The target is a DUF3850 domain-containing protein from Bacillota; the sequence shown may be one domain of it.

Target sequence: MKEHSLKLRQPYYADVESGKKTFEIRKADRNYEVGDVLILEEVECANDLSYRFTGRNLLRRIVYITDFMQRAGYVVLGLEPYCDDYNVGSESLTTVDEVTAYDPHVDKV

The binder is a nanobody, numbered like the target straight along the chain, with this starting sequence: DVQLVESGGGLVQPGGSLRLSCAASGDIFYIPTMGWYRQAPGKQRELVATILSGGLRRYADSVKGRFTISRDNAKNTVYLQMNSLRPEDTAVYYCNARVYNYDDTLGDYWGQGTLVTVSS

The predicted pose of the binder on its target:
């Protein structure tokens, strides 16, 4: 299981937070897999060239991946709320050893 | 570039406490994640705890209830309060941070490590 930190602009962040938006469309510049976790970092944009992190974030689990009818190199990630329980239904094992590098161009969706 | 500087390691008796600190400095726009990992002799490096910029904390099962991670976003500093220490907690503890640099790239940075020894 990998974790991916992604930027998410405030209007879309609010829609994910409320449960309205249950997906992300991202460049497949990293190895997204079903079961991986997205850490969605809220950003506030003053304009196209200027933004700041608000410090808020959300966790979502990837439960579905498709590139059907997407531009080459883009995927749709189907998401569910992620529970922060490292040990659900198994032995005491916690493995968050590595986070995949992020592409800044994708982070501006 | 980014530097992580750990402090607070040392020798302590079983049942004792230590507080580790790690300050990040350099080319830092934003730090989404800070954390602590540890590596005992002859073992793989393992996650101890992480804390997100929003305050969400996650712990390895072996340390839940005994260790507390916290961070000061204004100082770019992460802390690990280790209570009820056991001999099996003996390891080199490494600070880790995921950092957005000012050129909008995301890097993964590690400290040099600080030794914690729990022994009678």
């Amino acid at each position: 299981m990998k974790e991916h930190s992604l930027k998410l602009r405030q209007p879309y962040y609010a829609d994910v937070e409320s449960g309205k938006k249950t997906f992300e469309i991202r460049k497949a510049d990293r190895n997204y897999e079903v079961g991986d976790v997205l850490i969605l970092e809220e950003v506030e944009c003053a304009n196209d060239l200027s933004y700041r992190f608000t410090g808020r974030n959300l966790l979502r689990r990837i439960v579905y991946i498709t590139d059907f009818m997407q531009r080459a190199g883009y995927v749709v990630l189907g998401l569910e709320p992620y529970c922060d329980d490292y040990n659900v239904g198994s032995e005491s094992l916690t493995t968050v050893d590595e986070v995949t590098a992020y592409d800044p161009h994708v982070d501006k969706v | 570039d980014v530097q992580l500087v750990e402090s607070g390691g040392g020798l302590v008796q079983p049942g004792g406490s230590l507080r580790l600190s790690c300050a990040a400095s350099g080319d830092i726009f934003y730090i989404p994640t800070m954390g602590w990992y540890r590596q005992a002799p002859g073992k793989q490096r393992e996650l101890v705890a992480t804390i997100l910029s929003g305050g969400l904390r996650r712990y390895a099962d072996s340390v839940k209830g005994r260790f507390t991670i916290s961070r000061d976003n204004a100082k770019n500093t992460v802390y690990l309060q280790m209570n009820s220490l056991r001999p099996e907690d003996t390891a080199v503890y490494y600070c880790n941070a995921r950092v957005y640099n000012y050129d909008d790239t995301l890097g993964d940075y590690w400290g040099q490590g600080t030794l914690v020894t729990v022994s009678s």

The structures described here, and the effect of every sequence change on binding, were inferred by computer prediction, and none of it was measured.

Round 1 made the replacement L106Y in CDR3, with the starting design as the current lead. The model could not place that design reliably on the target, so nothing could be said about what Leu106 touched. The L106Y substitution was predicted to reduce affinity for the target, and the lead stayed as it was. Tyr106 had no reliable placement either, so the contacts offered no explanation. Tyrosine is bulkier and more polar than leucine, which may have mattered.

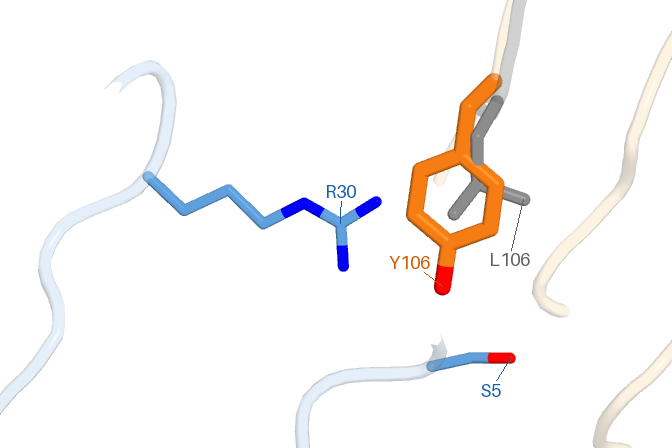
L106Y in close-up, with the old side chain in gray, the new one in orange, and the target's Ser5 and Arg30 in blue. Dashes in these pictures mark polar contacts in a single prediction; the description keeps to bonds found in a majority of the models.

Round 2 moved to CDR1 with Y30I. Tyr30 also had no dependable contacts to describe. Compared with the current lead, Y30I was predicted to be worse, and it was dropped. Ile30 could not be placed either. Isoleucine is hydrophobic but lacks an aromatic ring, and losing the ring is one possible reason.

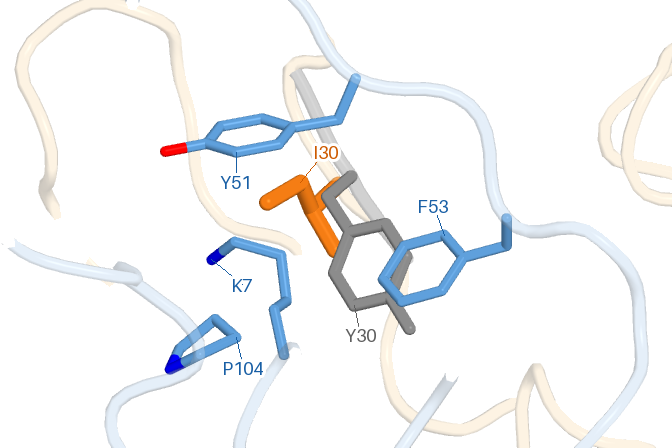
Y30I in close-up, with the target's Lys7, Tyr51, Phe53 and Pro104.

Round 3 combined Y30G in CDR1 with L56F in CDR2, again without known contacts for either old residue. The predicted consequence for complex formation was a loss, and the lead was kept. No contacts emerged for Gly30 or Phe56. Glycine removes the whole side chain at position 30, where isoleucine had already done poorly, but this pair could not show what L56F did by itself.

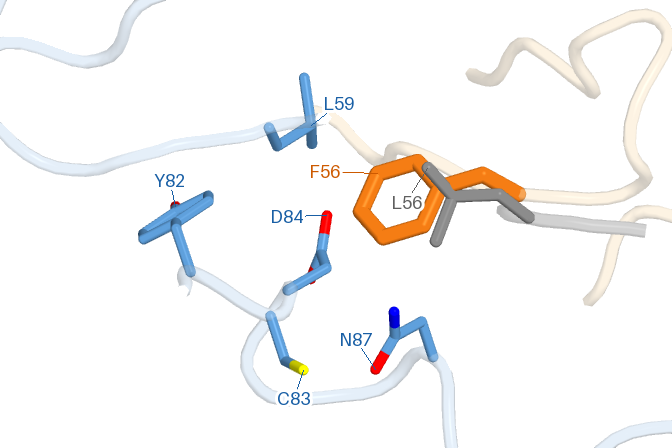
The L56F replacement in close-up, with the target's Leu59, Tyr82, Cys83, Asp84 and Asn87.

Round 4 paired two CDR3 replacements, R98K and Y100N. The contacts of Arg98 and Tyr100 were still unknown. With both in place, the complex was predicted to form less readily, so neither was carried forward. The new side chains had no trustworthy position. Lysine keeps arginine's positive charge, whereas asparagine gives up an aromatic ring, but the pair alone could not assign the blame.

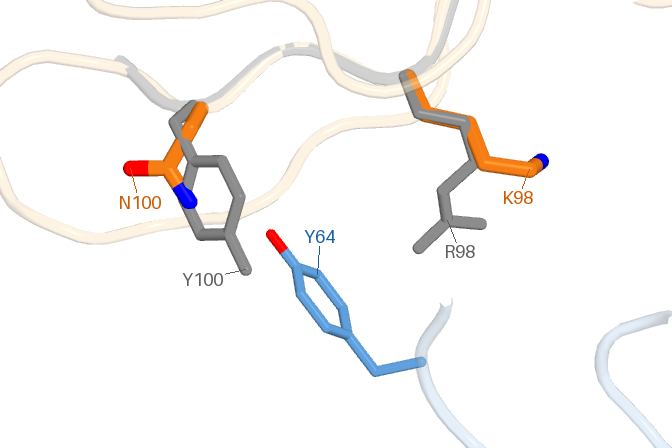
R98K and Y100N in close-up, with the target's Tyr64.

Round 5 tested R98K alone on the same lead, whose Arg98 remained without a readable contact. Following R98K, predicted binding was unaltered, and the lead did not change. Lys98 had no readable contact either. Since the charge was conserved, a neutral result was plausible. It also suggested that Y100N accounted for most of the loss in the previous round.

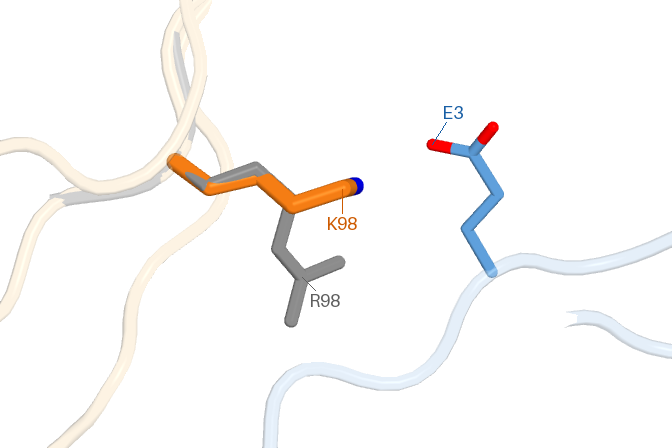
R98K in close-up, with the target's Glu3.

Round 6 joined R57Y in CDR2 to Y100W in CDR3. Neither Arg57 nor Tyr100 had a contact that could be read beforehand. What was predicted to follow for binding was enhancement, and the double replacement became the current lead. Contacts could now be described. Tyr57 shared a backbone-to-backbone hydrogen bond with the target's Asn87 and packed against Asn87 and Gly89, while Trp100 lay against the target's Ser5, Lys7 and Phe53. Larger aromatic surface may have helped, but the credit could not be divided between the two.

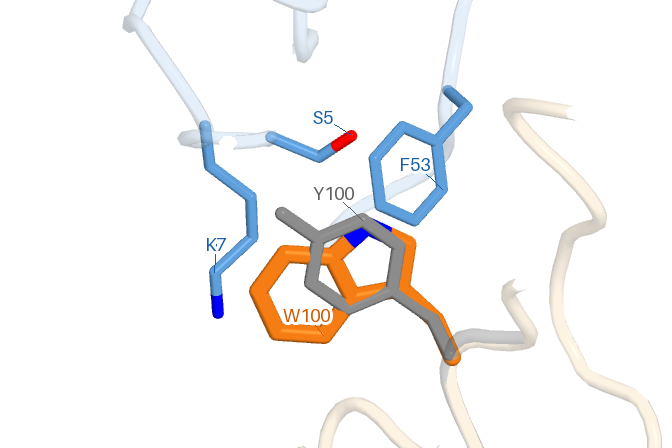
The Y100W replacement in close-up, with the target's Ser5, Lys7 and Phe53.

Round 7 made G54R in CDR2. The binder's Gly54 had only grazed the target's Gly55 and Asn57. The G54R substitution was predicted to be neutral with respect to affinity, and the lead stayed. Arg54 packed against the target's Gly55 and Arg56 in a shifted pose. Binder Thr50 gained a hydrogen bond to Tyr86 and Leu106 a contact with Ser5, while Ser53 lost its hydrogen bond to Asn57. The added contact may have been offset by the like charge of the target's Arg56.

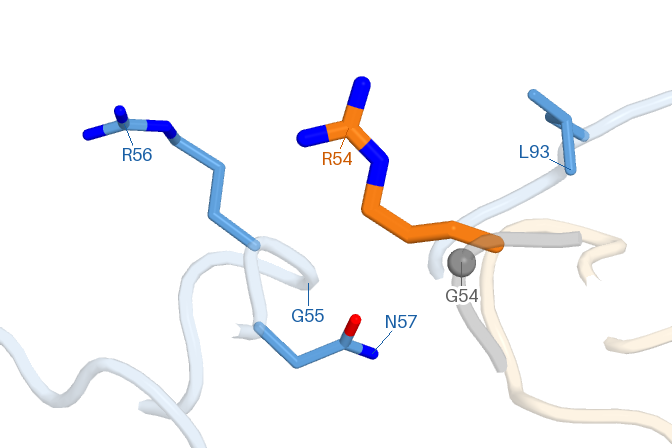
G54R in close-up, with the target's Gly55, Arg56, Asn57 and Leu93.

Round 8 changed two neighbors in CDR2, L52D and S53I. Leu52 had packed against the target's Ile39, Leu59 and Tyr86, and Ser53 had hydrogen-bonded to Asn57. Compared with the current lead, the pair was predicted to be far worse, and it was discarded. The model no longer found a dependable arrangement, so there were no new contacts to read. A charged aspartate suits a largely hydrophobic patch poorly, which is a likely factor, though S53I was not tested separately.

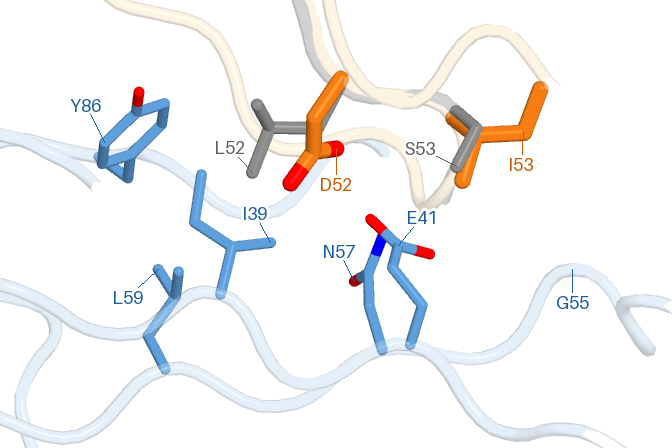
L52D and S53I in close-up, with the target's Ile39, Glu41, Gly55, Asn57, Leu59 and Tyr86.

Round 9 combined Y30Q in CDR1 with R58P in CDR2. Tyr30 had hydrogen-bonded to the target's Glu41 and packed against Glu41, Phe53 and Gly55. Arg58 had formed a salt bridge with Glu3 and rested on Asp85 and Tyr86. The predicted consequence for complex formation was a large loss, and the lead was retained. Neither new residue could be placed with any certainty. Proline has no charge with which to answer Glu3, and glutamine has no ring, but the two effects were not separated.

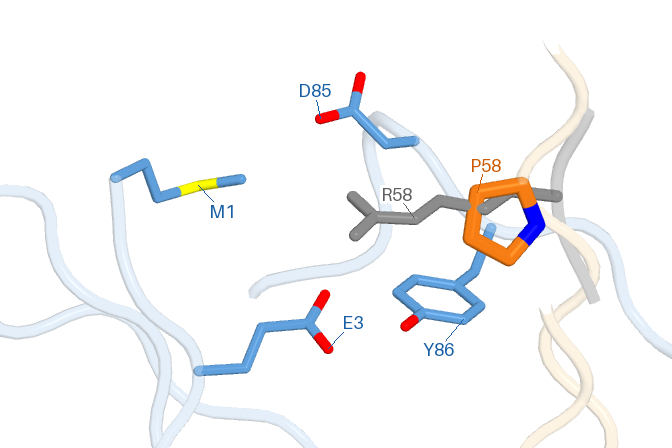
The R58P replacement in close-up, with the target's Met1, Glu3, Asp85 and Tyr86.

Round 10 made L56I in CDR2. Leu56 had packed against the target's Leu59, Tyr86 and Val88. Upon L56I, the complex was predicted to form as readily as before, and the lead stayed. Ile56 kept Leu59 and Tyr86 but not Val88. The pose shifted: binder Leu52 reached Asn57, the Ser53 side chain hydrogen-bonded to the backbone of the target's Gly55, and the binder's Gly54 paired with that same glycine, backbone to backbone. Leucine and isoleucine are alike in size and hydrophobicity, which probably explains the tie.

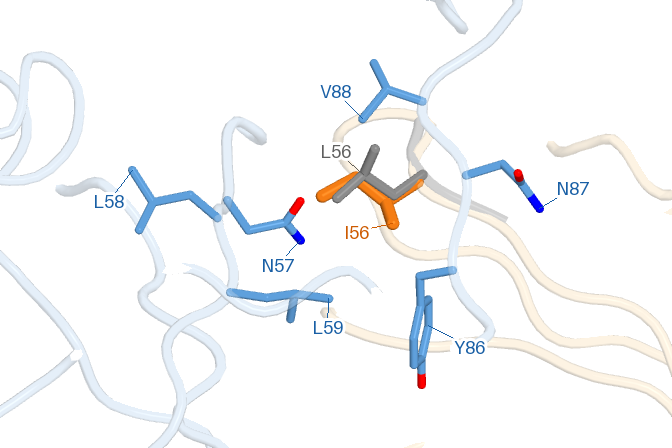
L56I in close-up, with the target's Asn57, Leu58, Leu59, Tyr86, Asn87 and Val88.

Round 11 made Y30F in CDR1, at the tyrosine that hydrogen-bonded to Glu41 and packed against Glu41, Phe53 and Gly55. Following Y30F, predicted binding was unaltered, and the lead was unchanged. Phe30 still packed against Glu41 and Phe53. Elsewhere, binder Phe29 and Tyr102 each reached the target's Val99, and Ser53 hydrogen-bonded to Glu41. The ring therefore seemed to matter more here than the hydroxyl group.

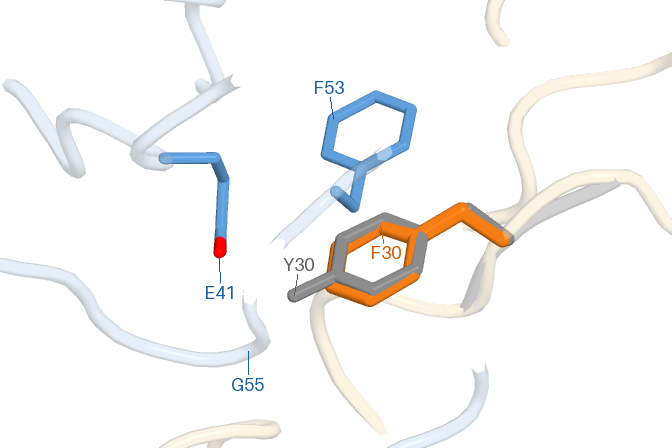
Y30F in close-up, with the target's Glu41, Phe53 and Gly55.

Round 12 made S53M in CDR2, where Ser53 had hydrogen-bonded to the target's Asn57. What was predicted to follow for binding was enhancement, and S53M joined the current lead. Met53 itself made only marginal contact with Gly55, Asn57 and Thr94. Other binder residues gained more: Tyr30 packed against Val96, Tyr102 against Val99 and Leu106 against Ser5. Methionine's larger hydrophobic side chain may have helped, but its own contacts did not show how.

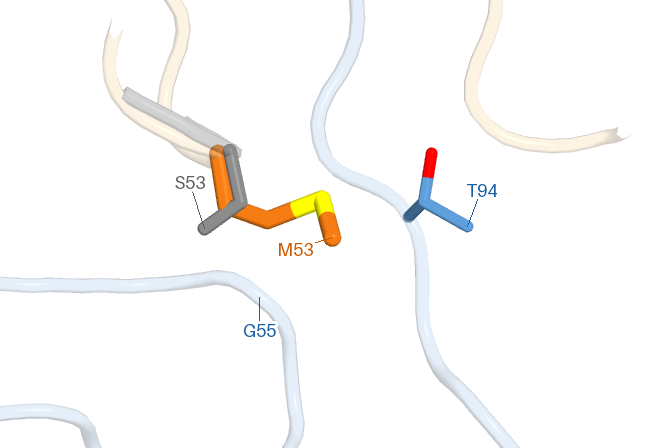
S53M in close-up, with the target's Gly55 and Thr94.

Round 13 combined P32D in CDR1 with D104S in CDR3. Pro32 had packed against the target's Ser5 and Glu41. Asp104 had formed a salt bridge with Lys7, hydrogen-bonded to Tyr51 and touched the target's Tyr102. The P32D and D104S substitutions together were predicted to reduce affinity greatly, and the lead was kept. No reliable pose remained. Charge offers a likely reason, since Asp32 would bring a negative charge toward Glu41 and Ser104 has none to offer Lys7, but the shares are unknown.

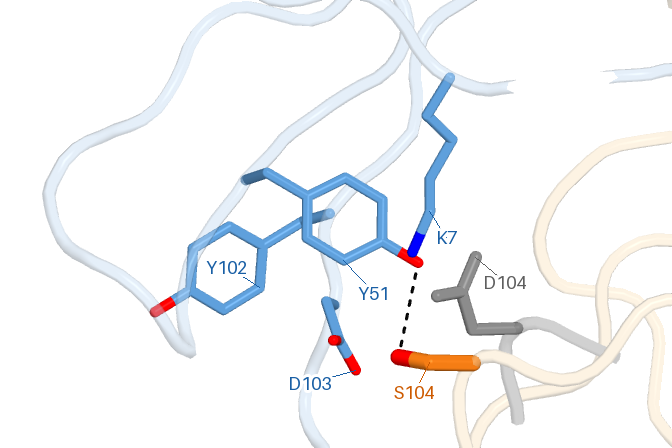
The D104S replacement in close-up, with the target's Lys7, Tyr51, Tyr102 and Asp103.

Round 14 paired F29N in CDR1 with G55E in CDR2. Phe29 had packed against the target's Tyr51 and Phe53, and the binder's Gly55 had shared a backbone-to-backbone hydrogen bond with Gly89. Compared with the current lead, the pair was predicted to be better, and it became the new lead. Asn29 kept only Phe53, and Glu55 kept the backbone bond. Binder Tyr30 now touched the target's Gly55 and Asp104 packed against Tyr51, but Tyr30 lost Val96, Arg98 lost a hydrogen bond to Ser5, and Tyr102 lost Val99. This mixed balance did not explain the gain, nor could either replacement claim it.

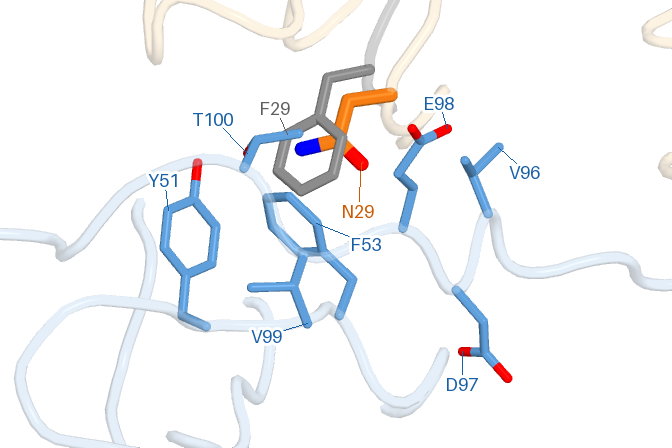
The F29N replacement in close-up, with the target's Tyr51, Phe53, Val96, Asp97, Glu98, Val99 and Thr100.

Round 15 returned to L56I, now on the new lead, where Leu56 packed against the target's Tyr86 and Val88. The predicted consequence for complex formation was no difference, and leucine stayed. Ile56 kept Tyr86 alone. In the shifted pose, Arg98 hydrogen-bonded to Ser5 and Trp100 packed against Ser5 and Leu6, while Thr50 lost its hydrogen bond to Tyr86. As before, the likeness of the two side chains probably accounts for the result.

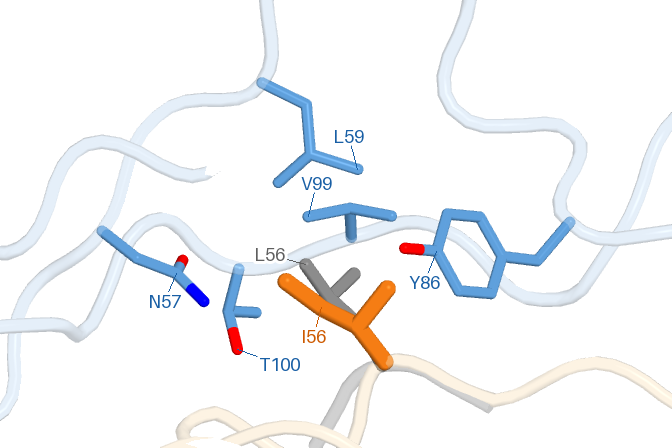
L56I in close-up, with the target's Asn57, Leu59, Tyr86, Val99 and Thr100.

Round 16 made R98I in CDR3, where Arg98 only just met the target's Ser5. Upon R98I, the complex was predicted to form more readily, and Ile98 entered the current lead. The pose shifted, yet Ile98 held no lasting contact with the target, so the contacts left the gain unexplained. R98K had kept the positive charge and changed nothing, so losing that charge may be what helped.

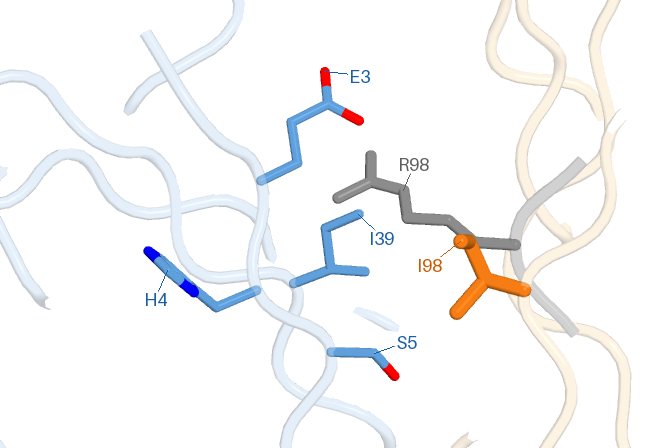
R98I in close-up, with the target's Glu3, His4, Ser5 and Ile39.

Round 17 made Y57R in CDR2. Tyr57 had shared a backbone-to-backbone hydrogen bond with the target's Asn87 and packed against Asn87, Val88 and Gly89. Following Y57R, predicted binding was reduced, and tyrosine was kept. Arg57 hydrogen-bonded to Asn87 and packed only there. The pose shifted: Tyr30 gained a hydrogen bond to Glu41, but the backbone of Met53 lost one to Asn57 and Trp100 lost one to Ser5. The reduced packing of a non-aromatic side chain is a plausible cause.

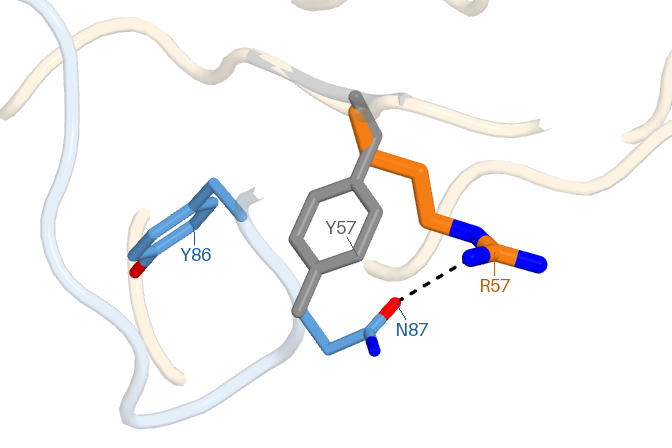
Y57R in close-up, with the target's Tyr86 and Asn87.

Round 18 combined Y57R with L56T. The old Tyr57 contacts were those just described, and Leu56 packed against the target's Tyr86 and Val88. What was predicted to follow for binding was impairment, and the lead stood. Thr56 packed against Asp85, and Arg57 came only marginally near Asp85 and Tyr86. Tyr30 again gained Glu41, while Thr50 lost its hydrogen bond to Tyr86 and the Met53 backbone lost Asn57. Y57R alone had already been unfavorable, so the part played by the smaller, more polar threonine stayed unclear.

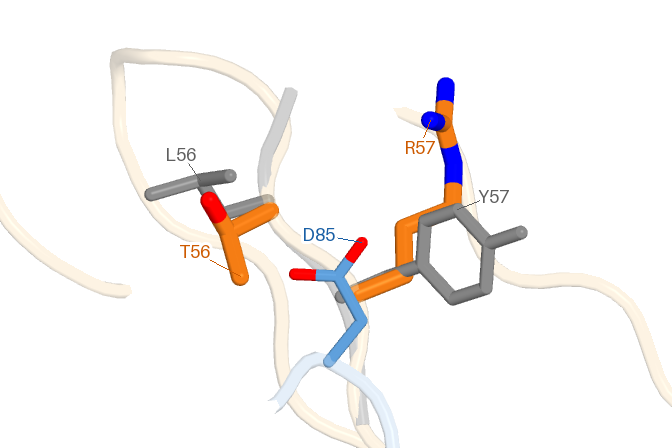
L56T and Y57R in close-up, with the target's Asp85.

Round 19 changed two CDR2 leucines, L52I and L56P. Leu52 packed against the target's Ile39, Leu59 and Tyr86, and Leu56 against Tyr86 and Val88. The L52I and L56P substitutions together were predicted to reduce affinity greatly, and neither was kept. The predicted placement fell apart. Both new side chains are still hydrophobic, so lost hydrophobicity alone does not explain the result, and the pair does not show which one was responsible.

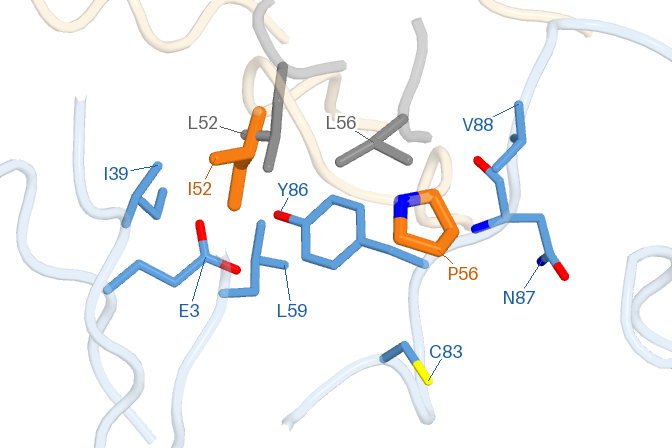
L52I and L56P in close-up, with the target's Glu3, Ile39, Leu59, Cys83, Tyr86, Asn87 and Val88.

The best design overall was therefore the lead set by R98I, which also carried R57Y, Y100W, S53M, F29N and G55E. It was predicted to bind far better than the start, through an interface the model placed with confidence.

Final sequence: DVQLVESGGGLVQPGGSLRLSCAASGDINYIPTMGWYRQAPGKQRELVATILMGELYRYADSVKGRFTISRDNAKNTVYLQMNSLRPEDTAVYYCNAIVWNYDDTLGDYWGQGTLVTVSS

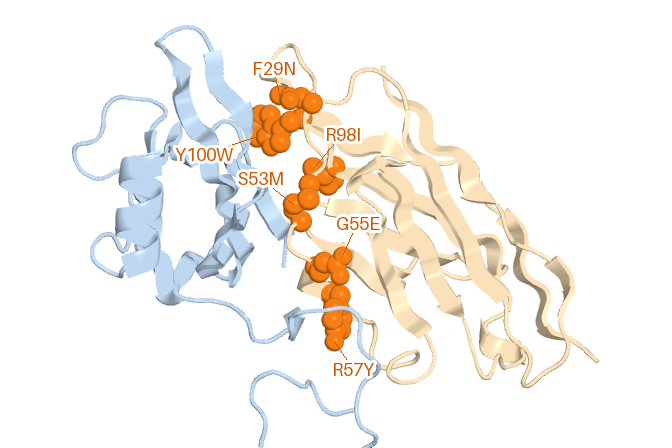
The whole final complex, with the target in pale blue, the binder in pale orange, and the side chains that differ from the start as orange spheres.

For this target, the predictions favored a binder whose CDR2 carries much of the interface. Position 52 held a leucine against Ile39, Leu59 and Tyr86, and both pairs that altered it lost the pose. Position 56 accepted leucine or isoleucine equally, while phenylalanine, threonine and proline appeared only in losing pairs. Tyrosine was favored over arginine at 57, and methionine over serine at 53. Arg58 offered a positive charge to Glu3, though its replacement was tested only alongside another.

In CDR1, position 30 called for an aromatic ring: phenylalanine matched tyrosine, and isoleucine did worse. In CDR3, an aromatic residue was favored at 100, where tryptophan came in with a winning pair and asparagine with a losing one. Leucine was favored over tyrosine at 106. Asp104 met Lys7 and Tyr51 in the final model, so a negative charge there looks worth keeping, although it was tested only together with P32D.

The predictions advised against placing a negative charge in the hydrophobic patch around Leu59 and Tyr86, or giving up the aromatic ring at 30, with the caution that the first rests on a paired test. They also showed that contacts are an incomplete guide: Arg54 added some without benefit, and Ile98 helped without any lasting one.